Designing a nanobody against a Streptomyces anti-sigma factor antagonist

A phenylalanine at the end of a helix, flanked by a leucine and a tryptophan, marks a largely hydrophobic patch on the target, an anti-sigma factor antagonist from Streptomyces.

Target sequence: MDTGRRRPGRKREDDVNDPHEGHARADEATPRNTRLSICPLTDRAGVEVAGEICLPTHEAWEQALERVAQRQHGAYYFELSALTFIDMAGATALAMTAQGLHGGQRFVLECPPPALRRLLELFWPDLSVIEVAAS

Starting nanobody: QVQLQESGGGLVQAGGSLRLSCAASGTTLSTINMGWYRQAPGKQREWVAGILDTGRTGYADFVKGRFTISRDNAKNTVFLQMNSLKPEDTAVYYCNRLDISPDGGPDPWGKGTQVTVSS

Backbone model:
Amino acid sequence: MDTGRRRPGRKREDDVNDPHEGHARADEATPRNTRLSICPLTDRAGVEVAGEICLPTHEAWEQALERVAQRQHGAYYFELSALTFIDMAGATALAMTAQGLHGGQRFVLECPPPALRRLLELFWPDLSVIEVAAS
Amino acid sequence: QVQLQESGGGLVQAGGSLRLSCAASGTTLSTINMGWYRQAPGKQREWVAGILDTGRTGYADFVKGRFTISRDNAKNTVFLQMNSLKPEDTAVYYCNRLDISPDGGPDPWGKGTQVTVSS
């Protein structure tokens, strides 16, 4: 009978069990903090993005971008003041999604991390569908 | 320790071409974002061109499509093809990683390679 229970806490690295059984890895389920949160804004079309965009969170980021590109007409806002880290692949995904916009769609970035702003300035200088909101 | 070695500079007449090379030891260039910079006497070092690990390239306005950055992963080398050279392109040219990655600042600068463009 499988109890169905998962071990709380973080995953263990030291499965020093018998060579005769696996340990076990029990891959115990350890509750984990969400590293990326993307929530709709309440006062305009857009999302608030909090946390880190990095390899473990790329799929969630890319799915959010895909949904926006398929449905949005006009300005779509990214509130980024709580975005603490974005890697180059995540920043590139935003820029490449913006390159595919048409029909008056545009992105407005609020409080982007300095690294994201610099990437756009250096490698997408003519990408006018992205604008950085003042301050 | 990362060491960067620039080569391919020289004396050329205006309108001519040069190809600069950047070889690295202590790192794999294909996995990092690289750039070319230049410094004329008495001036600050300035960014010229960059190439991302994805292959996307970017250029300073003053090169206006005259320069092309590229990478050869098999040789662990980044290149700068410079065409239609002008006297104002005269400078020592350097390569280094771009400063737009949160993972790092510049590696130690190499000696650079002198480019001199005569009228």

Numbering runs sequentially along each chain, without an antibody scheme. All structures and binding changes here are computed, not measured in the lab.

At the start, the nanobody's Leu52, Arg56 and Leu98 lie against that phenylalanine, target Phe123, while its framework Trp47 rests on target Leu122. Each mutant is compared with the parent sequence, the best design so far.

Problem: Assume G50Y is introduced. Is binding predicted to drop?

Solution: Yes, it is predicted to drop. Gly50 in CDR2 only grazes target Phe123, and the mutant cannot be placed reliably. There may be too little room for a ring.

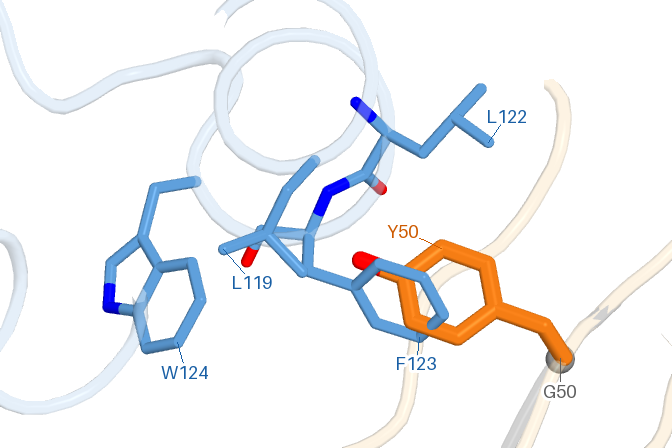
G50Y on the parent's pose, with the old residue gray, the new one orange, and target Leu119, Leu122, Phe123 and Trp124 blue. Here and below, any dashes link polar atoms that lie close in one sampled model; the text follows the consensus of the predictions, so the two can differ.

Problem: Should I expect L52Y to leave binding intact, or change it?

Solution: Expect a change for the worse. Leu52 in CDR2 nestles against target Leu119, Phe123 and Trp124. Tyrosine yields no dependable complex, perhaps because its larger, rigid ring fits poorly among them.

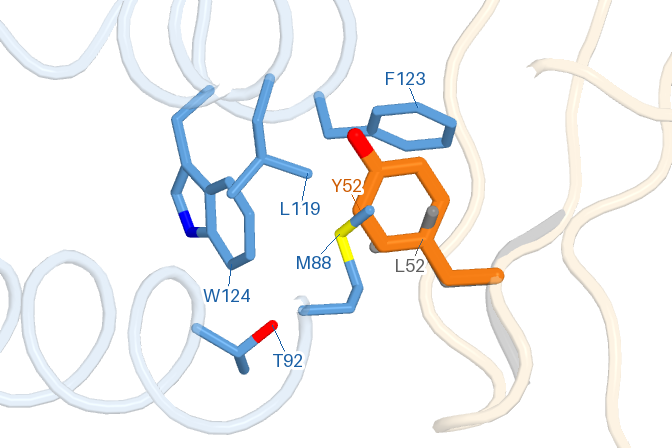
L52Y on the parent's pose, near target Leu119, Phe123 and Trp124.

Problem: Can I order R56W/Y59S/I100Y without worrying about losing binding?

Solution: No, predicted binding falls. In CDR2, Arg56 lies against target Phe123 and Trp124 and hydrogen-bonds to the Phe123 backbone, while Tyr59 brushes target Leu122. Ile100 in CDR3 meets target Met88, Arg118 and Leu119. The mutant's placement is uncertain, and no single mutation can be blamed.

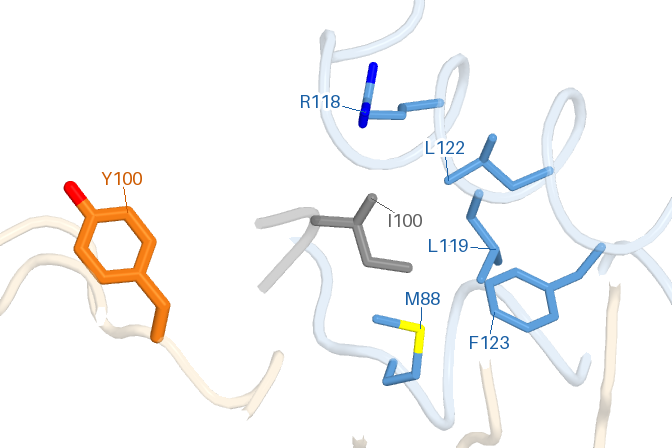
I100Y on the parent's pose, near target Met88, Arg118 and Leu119.

Problem: Is predicted binding better after D99N, or not?

Solution: It is predicted to be worse. Asp99 in CDR3 has no lasting target contact, yet neutralizing it leaves the pose uncertain. The contacts do not explain this.

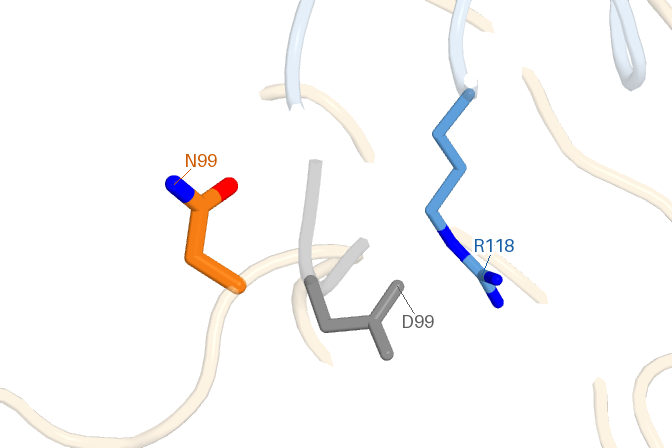
D99N on the parent's pose, with target Arg118.

Problem: Assume I100L is introduced. Is binding predicted to drop?

Solution: No, it is predicted to rise. Leu100 keeps target Met88 and Leu119 and trades Arg118 for Ala115, while binder Leu98 gains target Met88. Moving the side chain's branch probably improves the hydrophobic fit. I100L joins the parent sequence.

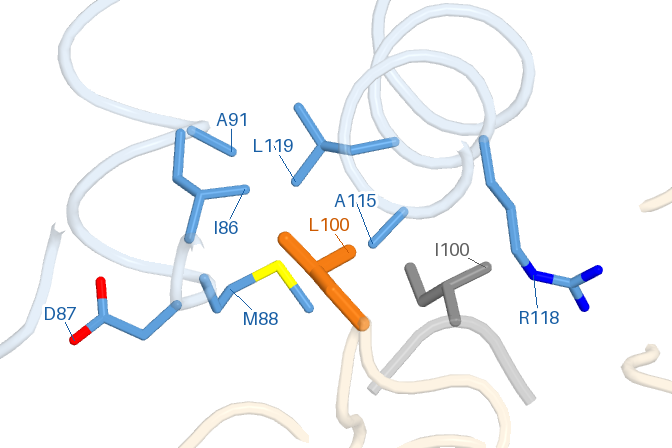
I100L among target Met88, Ala115, Arg118 and Leu119.

Problem: Should I expect L52M/G58S to leave binding intact, or change it?

Solution: Expect a large change for the worse, with no trustworthy pose. Binder Leu52 now contacts target Met88, Phe123 and Trp124, and Gly58 in CDR2 skims target Leu122 and Phe123. Methionine's flexibility or serine's added bulk could be responsible.

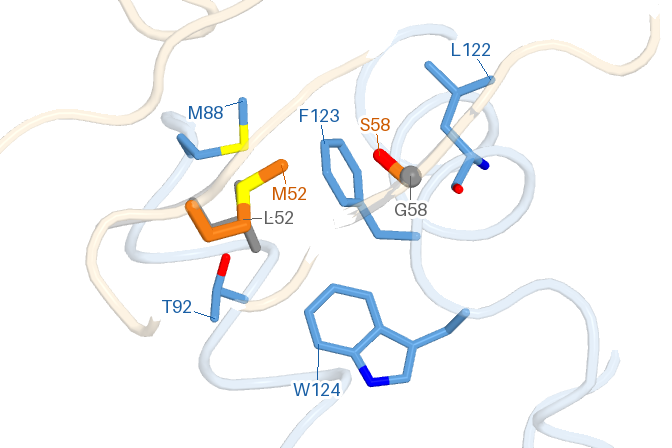
L52M/G58S on the parent's pose, near target Met88, Leu122, Phe123 and Trp124.

Problem: Can I order G58I/Y59D/L98F without risking binding?

Solution: No, predicted binding drops sharply. Binder Gly58 and Tyr59 lightly touch target Leu122, while Leu98 in CDR3 sits against target Met88 and Phe123. No convincing complex emerges, possibly through crowding or the new charge beside a nonpolar surface.

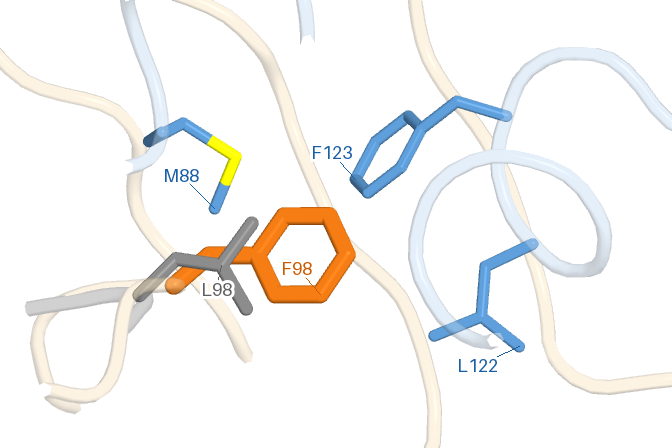
L98F on the parent's pose, near target Met88, Leu122 and Phe123.

Problem: Is predicted binding better after L52R/T57V/L98N, or not?

Solution: It is predicted to be far worse, with no reliable placement. Thr57 in CDR2 only grazes target Phe123, but both binder leucines press on target Met88 and Phe123. Charged and polar replacements probably cover these oily side chains poorly.

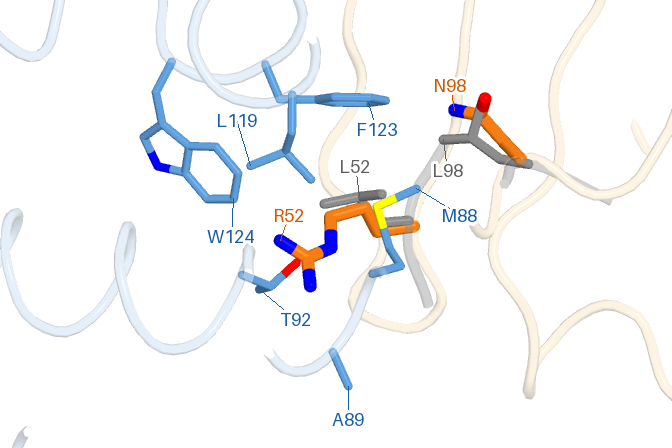
L52R/L98N on the parent's pose, near target Met88, Phe123 and Trp124.

Problem: Assume L100D is introduced. Is binding predicted to drop?

Solution: Yes, it is predicted to drop, and the pose becomes doubtful. Binder Leu100 sits among target Met88, Ala115 and Leu119, which likely offer a carboxylate nothing to replace the water it would shed.

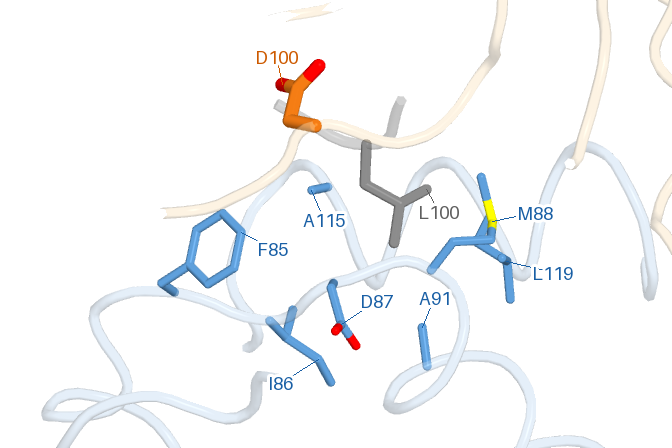
L100D on the parent's pose, near target Asp87, Met88, Ala115 and Leu119.

Problem: Should I expect T57W to leave binding intact, or change it?

Solution: Expect a change for the worse. Binder Thr57 scarcely reaches target Phe123, and tryptophan gives no settled complex. So faint a contact leaves the cause unclear.

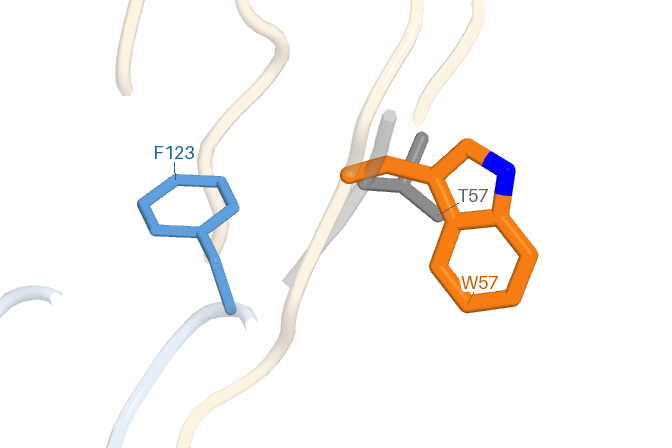
T57W on the parent's pose, with target Phe123.

Problem: Can I order N33S without worrying about losing binding?

Solution: Yes, binding is predicted to improve. Asn33 in CDR1 by now only brushes target Met88, and the smaller serine does likewise, so the contacts do not account for the gain. N33S is carried forward.

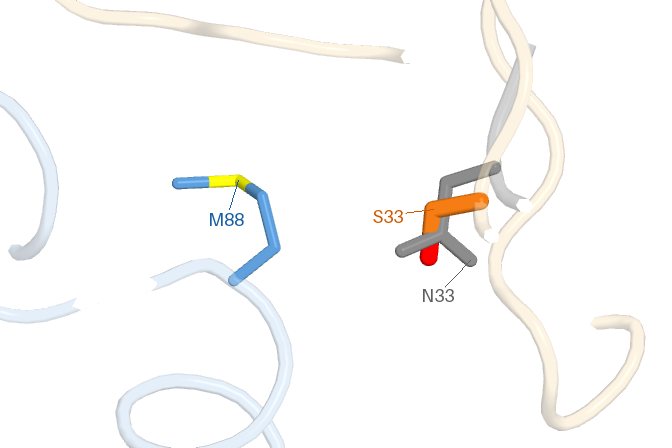
N33S beside target Met88.

Problem: Is predicted binding better after R56N, or not?

Solution: It is predicted to be worse. Binder Asn56 keeps target Trp124 but loses arginine's packing and backbone hydrogen bond with target Phe123. In this setting, the shorter side chain seems not to reach.

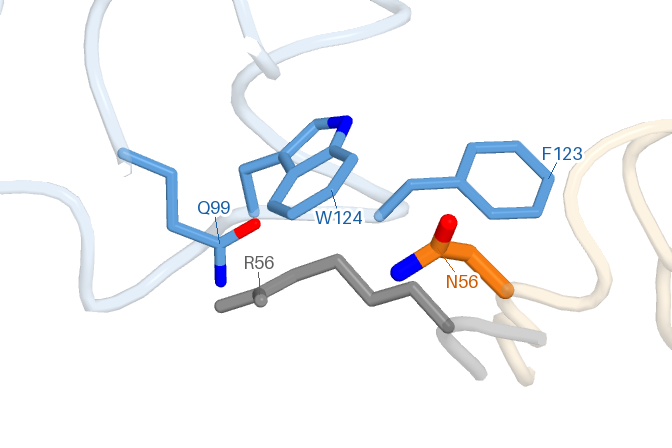
R56N near target Gln99, Phe123 and Trp124.

Problem: Assume D107L is introduced. Is binding predicted to drop?

Solution: Yes, it is predicted to drop steeply. Neither residue at this CDR3 position holds a target contact, but the nanobody docks differently. The effect is presumably indirect, perhaps through loop shape.

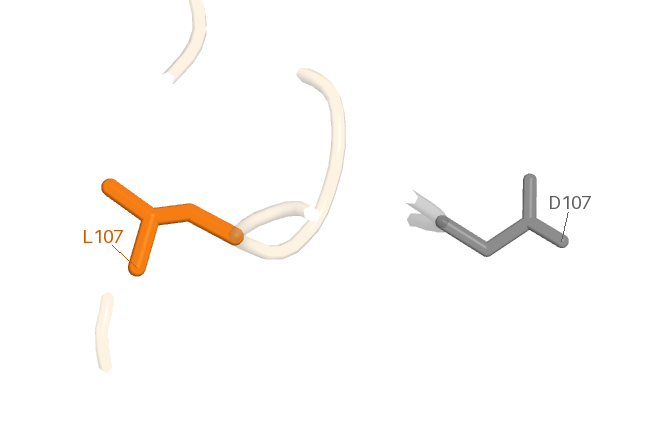
D107L, with the parent laid onto the mutant's pose.

Problem: Should I expect P102F/P106G to leave binding intact, or change it?

Solution: Expect a large change for the better. In CDR3, Pro102 hardly touches target Pro114, whereas Phe102 lies against target Arg118, Leu119, Leu122 and Phe123. Binder Leu52 also picks up target Met88, and binder Leu100 adds target Ile86 and Asp87. The ring plausibly covers the helix's hydrophobic face. Position 106 makes no stable contact either way, but glycine may let the loop adjust, so the credit cannot be divided. Both mutations enter the parent sequence.

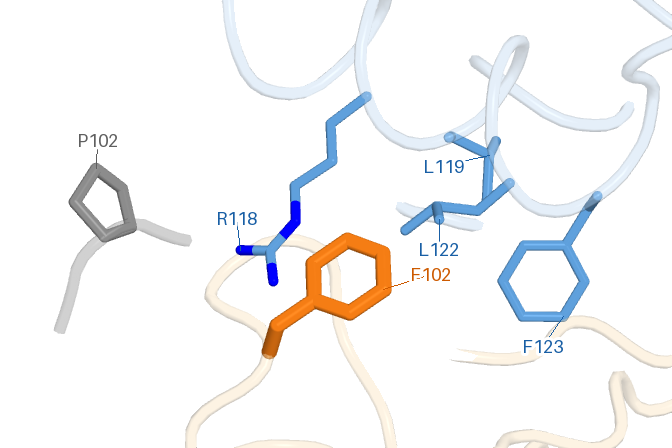
P102F, with the parent laid onto the mutant's pose, near target Arg118, Leu119, Leu122 and Phe123.

Problem: Can I order T54V/R56N/D107L without risking binding?

Solution: Yes, binding is predicted to improve. In CDR2, Thr54 only skims target Thr92 and Met96; valine, with a methyl replacing the hydroxyl, settles against both and Trp124. Binder Asn56 now keeps target Phe123, its backbone hydrogen bond and Trp124, and binder Leu52 gains target Leu119. Binder Leu107 still makes no lasting contact.

R56N and D107L each lower predicted binding alone in an earlier parent, so context appears to matter. Valine is a plausible contributor but is not tested separately. All three are kept.

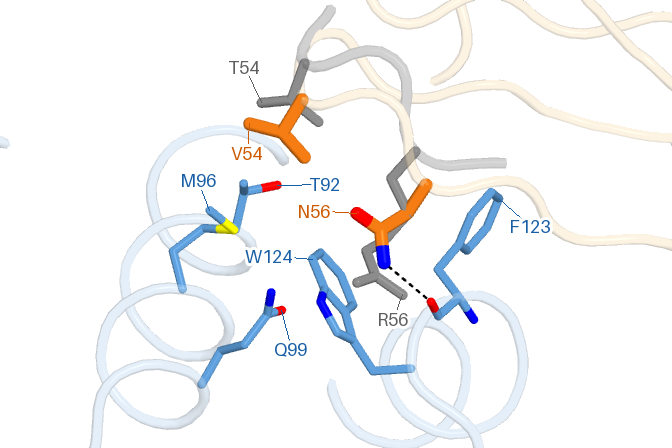
T54V/R56N near target Thr92, Met96, Phe123 and Trp124.

Problem: Is predicted binding better after G50I/L52Q/L98I, or not?

Solution: It is predicted to be much worse, without a credible pose. Binder Leu52 spans target Met88, Leu119, Phe123 and Trp124; binder Leu98 shares Met88 and Phe123, and binder Gly50 grazes the latter. Bulk at 50, polarity at 52 or altered branching at 98 could each disturb this cluster.

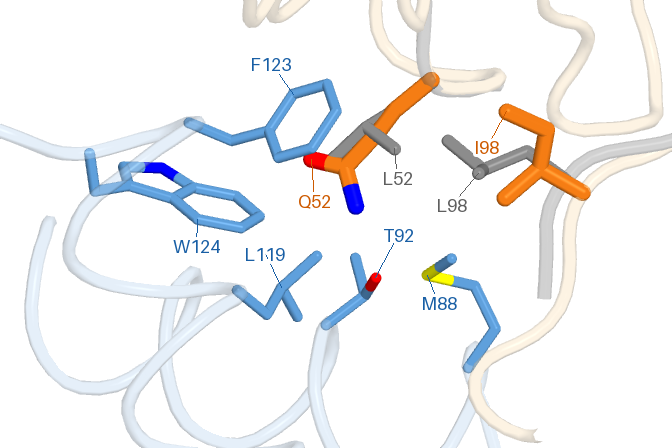
L52Q/L98I on the parent's pose, near target Met88, Leu119, Phe123 and Trp124.

Problem: Assume S33R/N56D is introduced. Is binding predicted to drop?

Solution: Yes, it is predicted to drop greatly, leaving the placement unresolved. Binder Ser33 just touches target Met88, where arginine may be too large. Aspartate, unlike binder Asn56, has no side-chain donor for a hydrogen bond to the target's Phe123 backbone. Either mutation could be the cause.

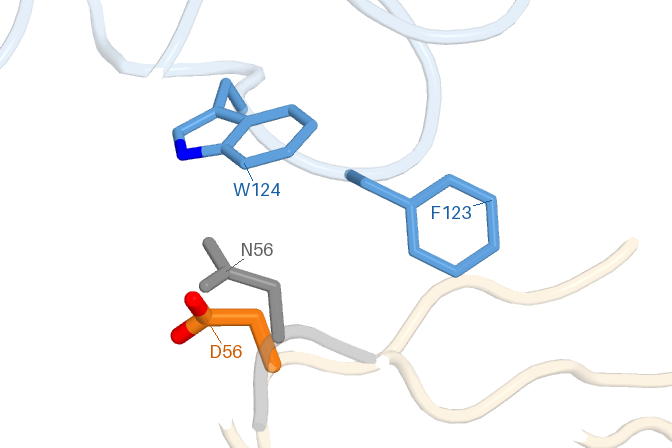
N56D on the parent's pose, near target Phe123 and Trp124.

Problem: Should I expect I51V to leave binding intact, or change it?

Solution: Expect it to stay about the same. Both side chains at this CDR2 position make only glancing contact with target Phe123, so the lost carbon probably matters little. The parent sequence keeps Ile51.

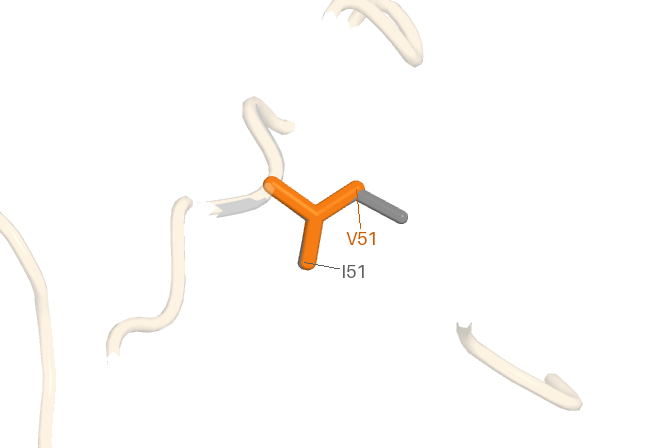
I51V, with the parent laid onto the mutant's pose.

The best design overall carries N33S/T54V/R56N/I100L/P102F/P106G/D107L. Its interface is modelled with confidence, and it is predicted to bind far better than the start.

Final sequence: QVQLQESGGGLVQAGGSLRLSCAASGTTLSTISMGWYRQAPGKQREWVAGILDVGNTGYADFVKGRFTISRDNAKNTVFLQMNSLKPEDTAVYYCNRLDLSFDGGGLPWGKGTQVTVSS

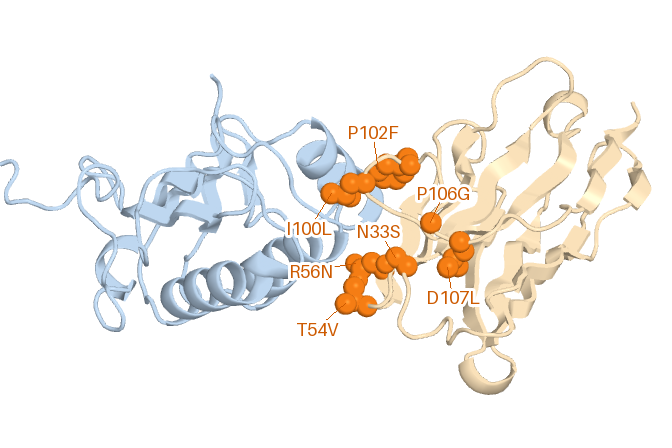
The final complex, with the target pale blue, the binder pale orange and the side chains that differ from the start as orange spheres.

The predictions favor a closely fitted hydrophobic surface around target Met88, Leu119, Leu122, Phe123 and Trp124. On the binder, that means leucines at 52 and 98 against target Met88 and Phe123, and another at 100 reaching target Ile86, Ala115 and Leu119. The binder's aromatic Trp47 and Phe102 cover target Leu122 and Phe123, and its small, nonpolar Val54 meets target Thr92, Met96 and Trp124. Binder position 56 suits a side chain able to hydrogen-bond to the target's Phe123 backbone, and serine is favored over asparagine at 33.

The predictions disfavor large rings at binder positions 50, 52 and 57, aspartate at 100 and asparagine at 99. Combined mutants also caution, less directly, against polar replacements for Leu52 or Leu98 and against enlarging Gly58. Even CDR3 positions without steady target contact can shift predicted binding, so a mutation is best judged in the sequence that will carry it.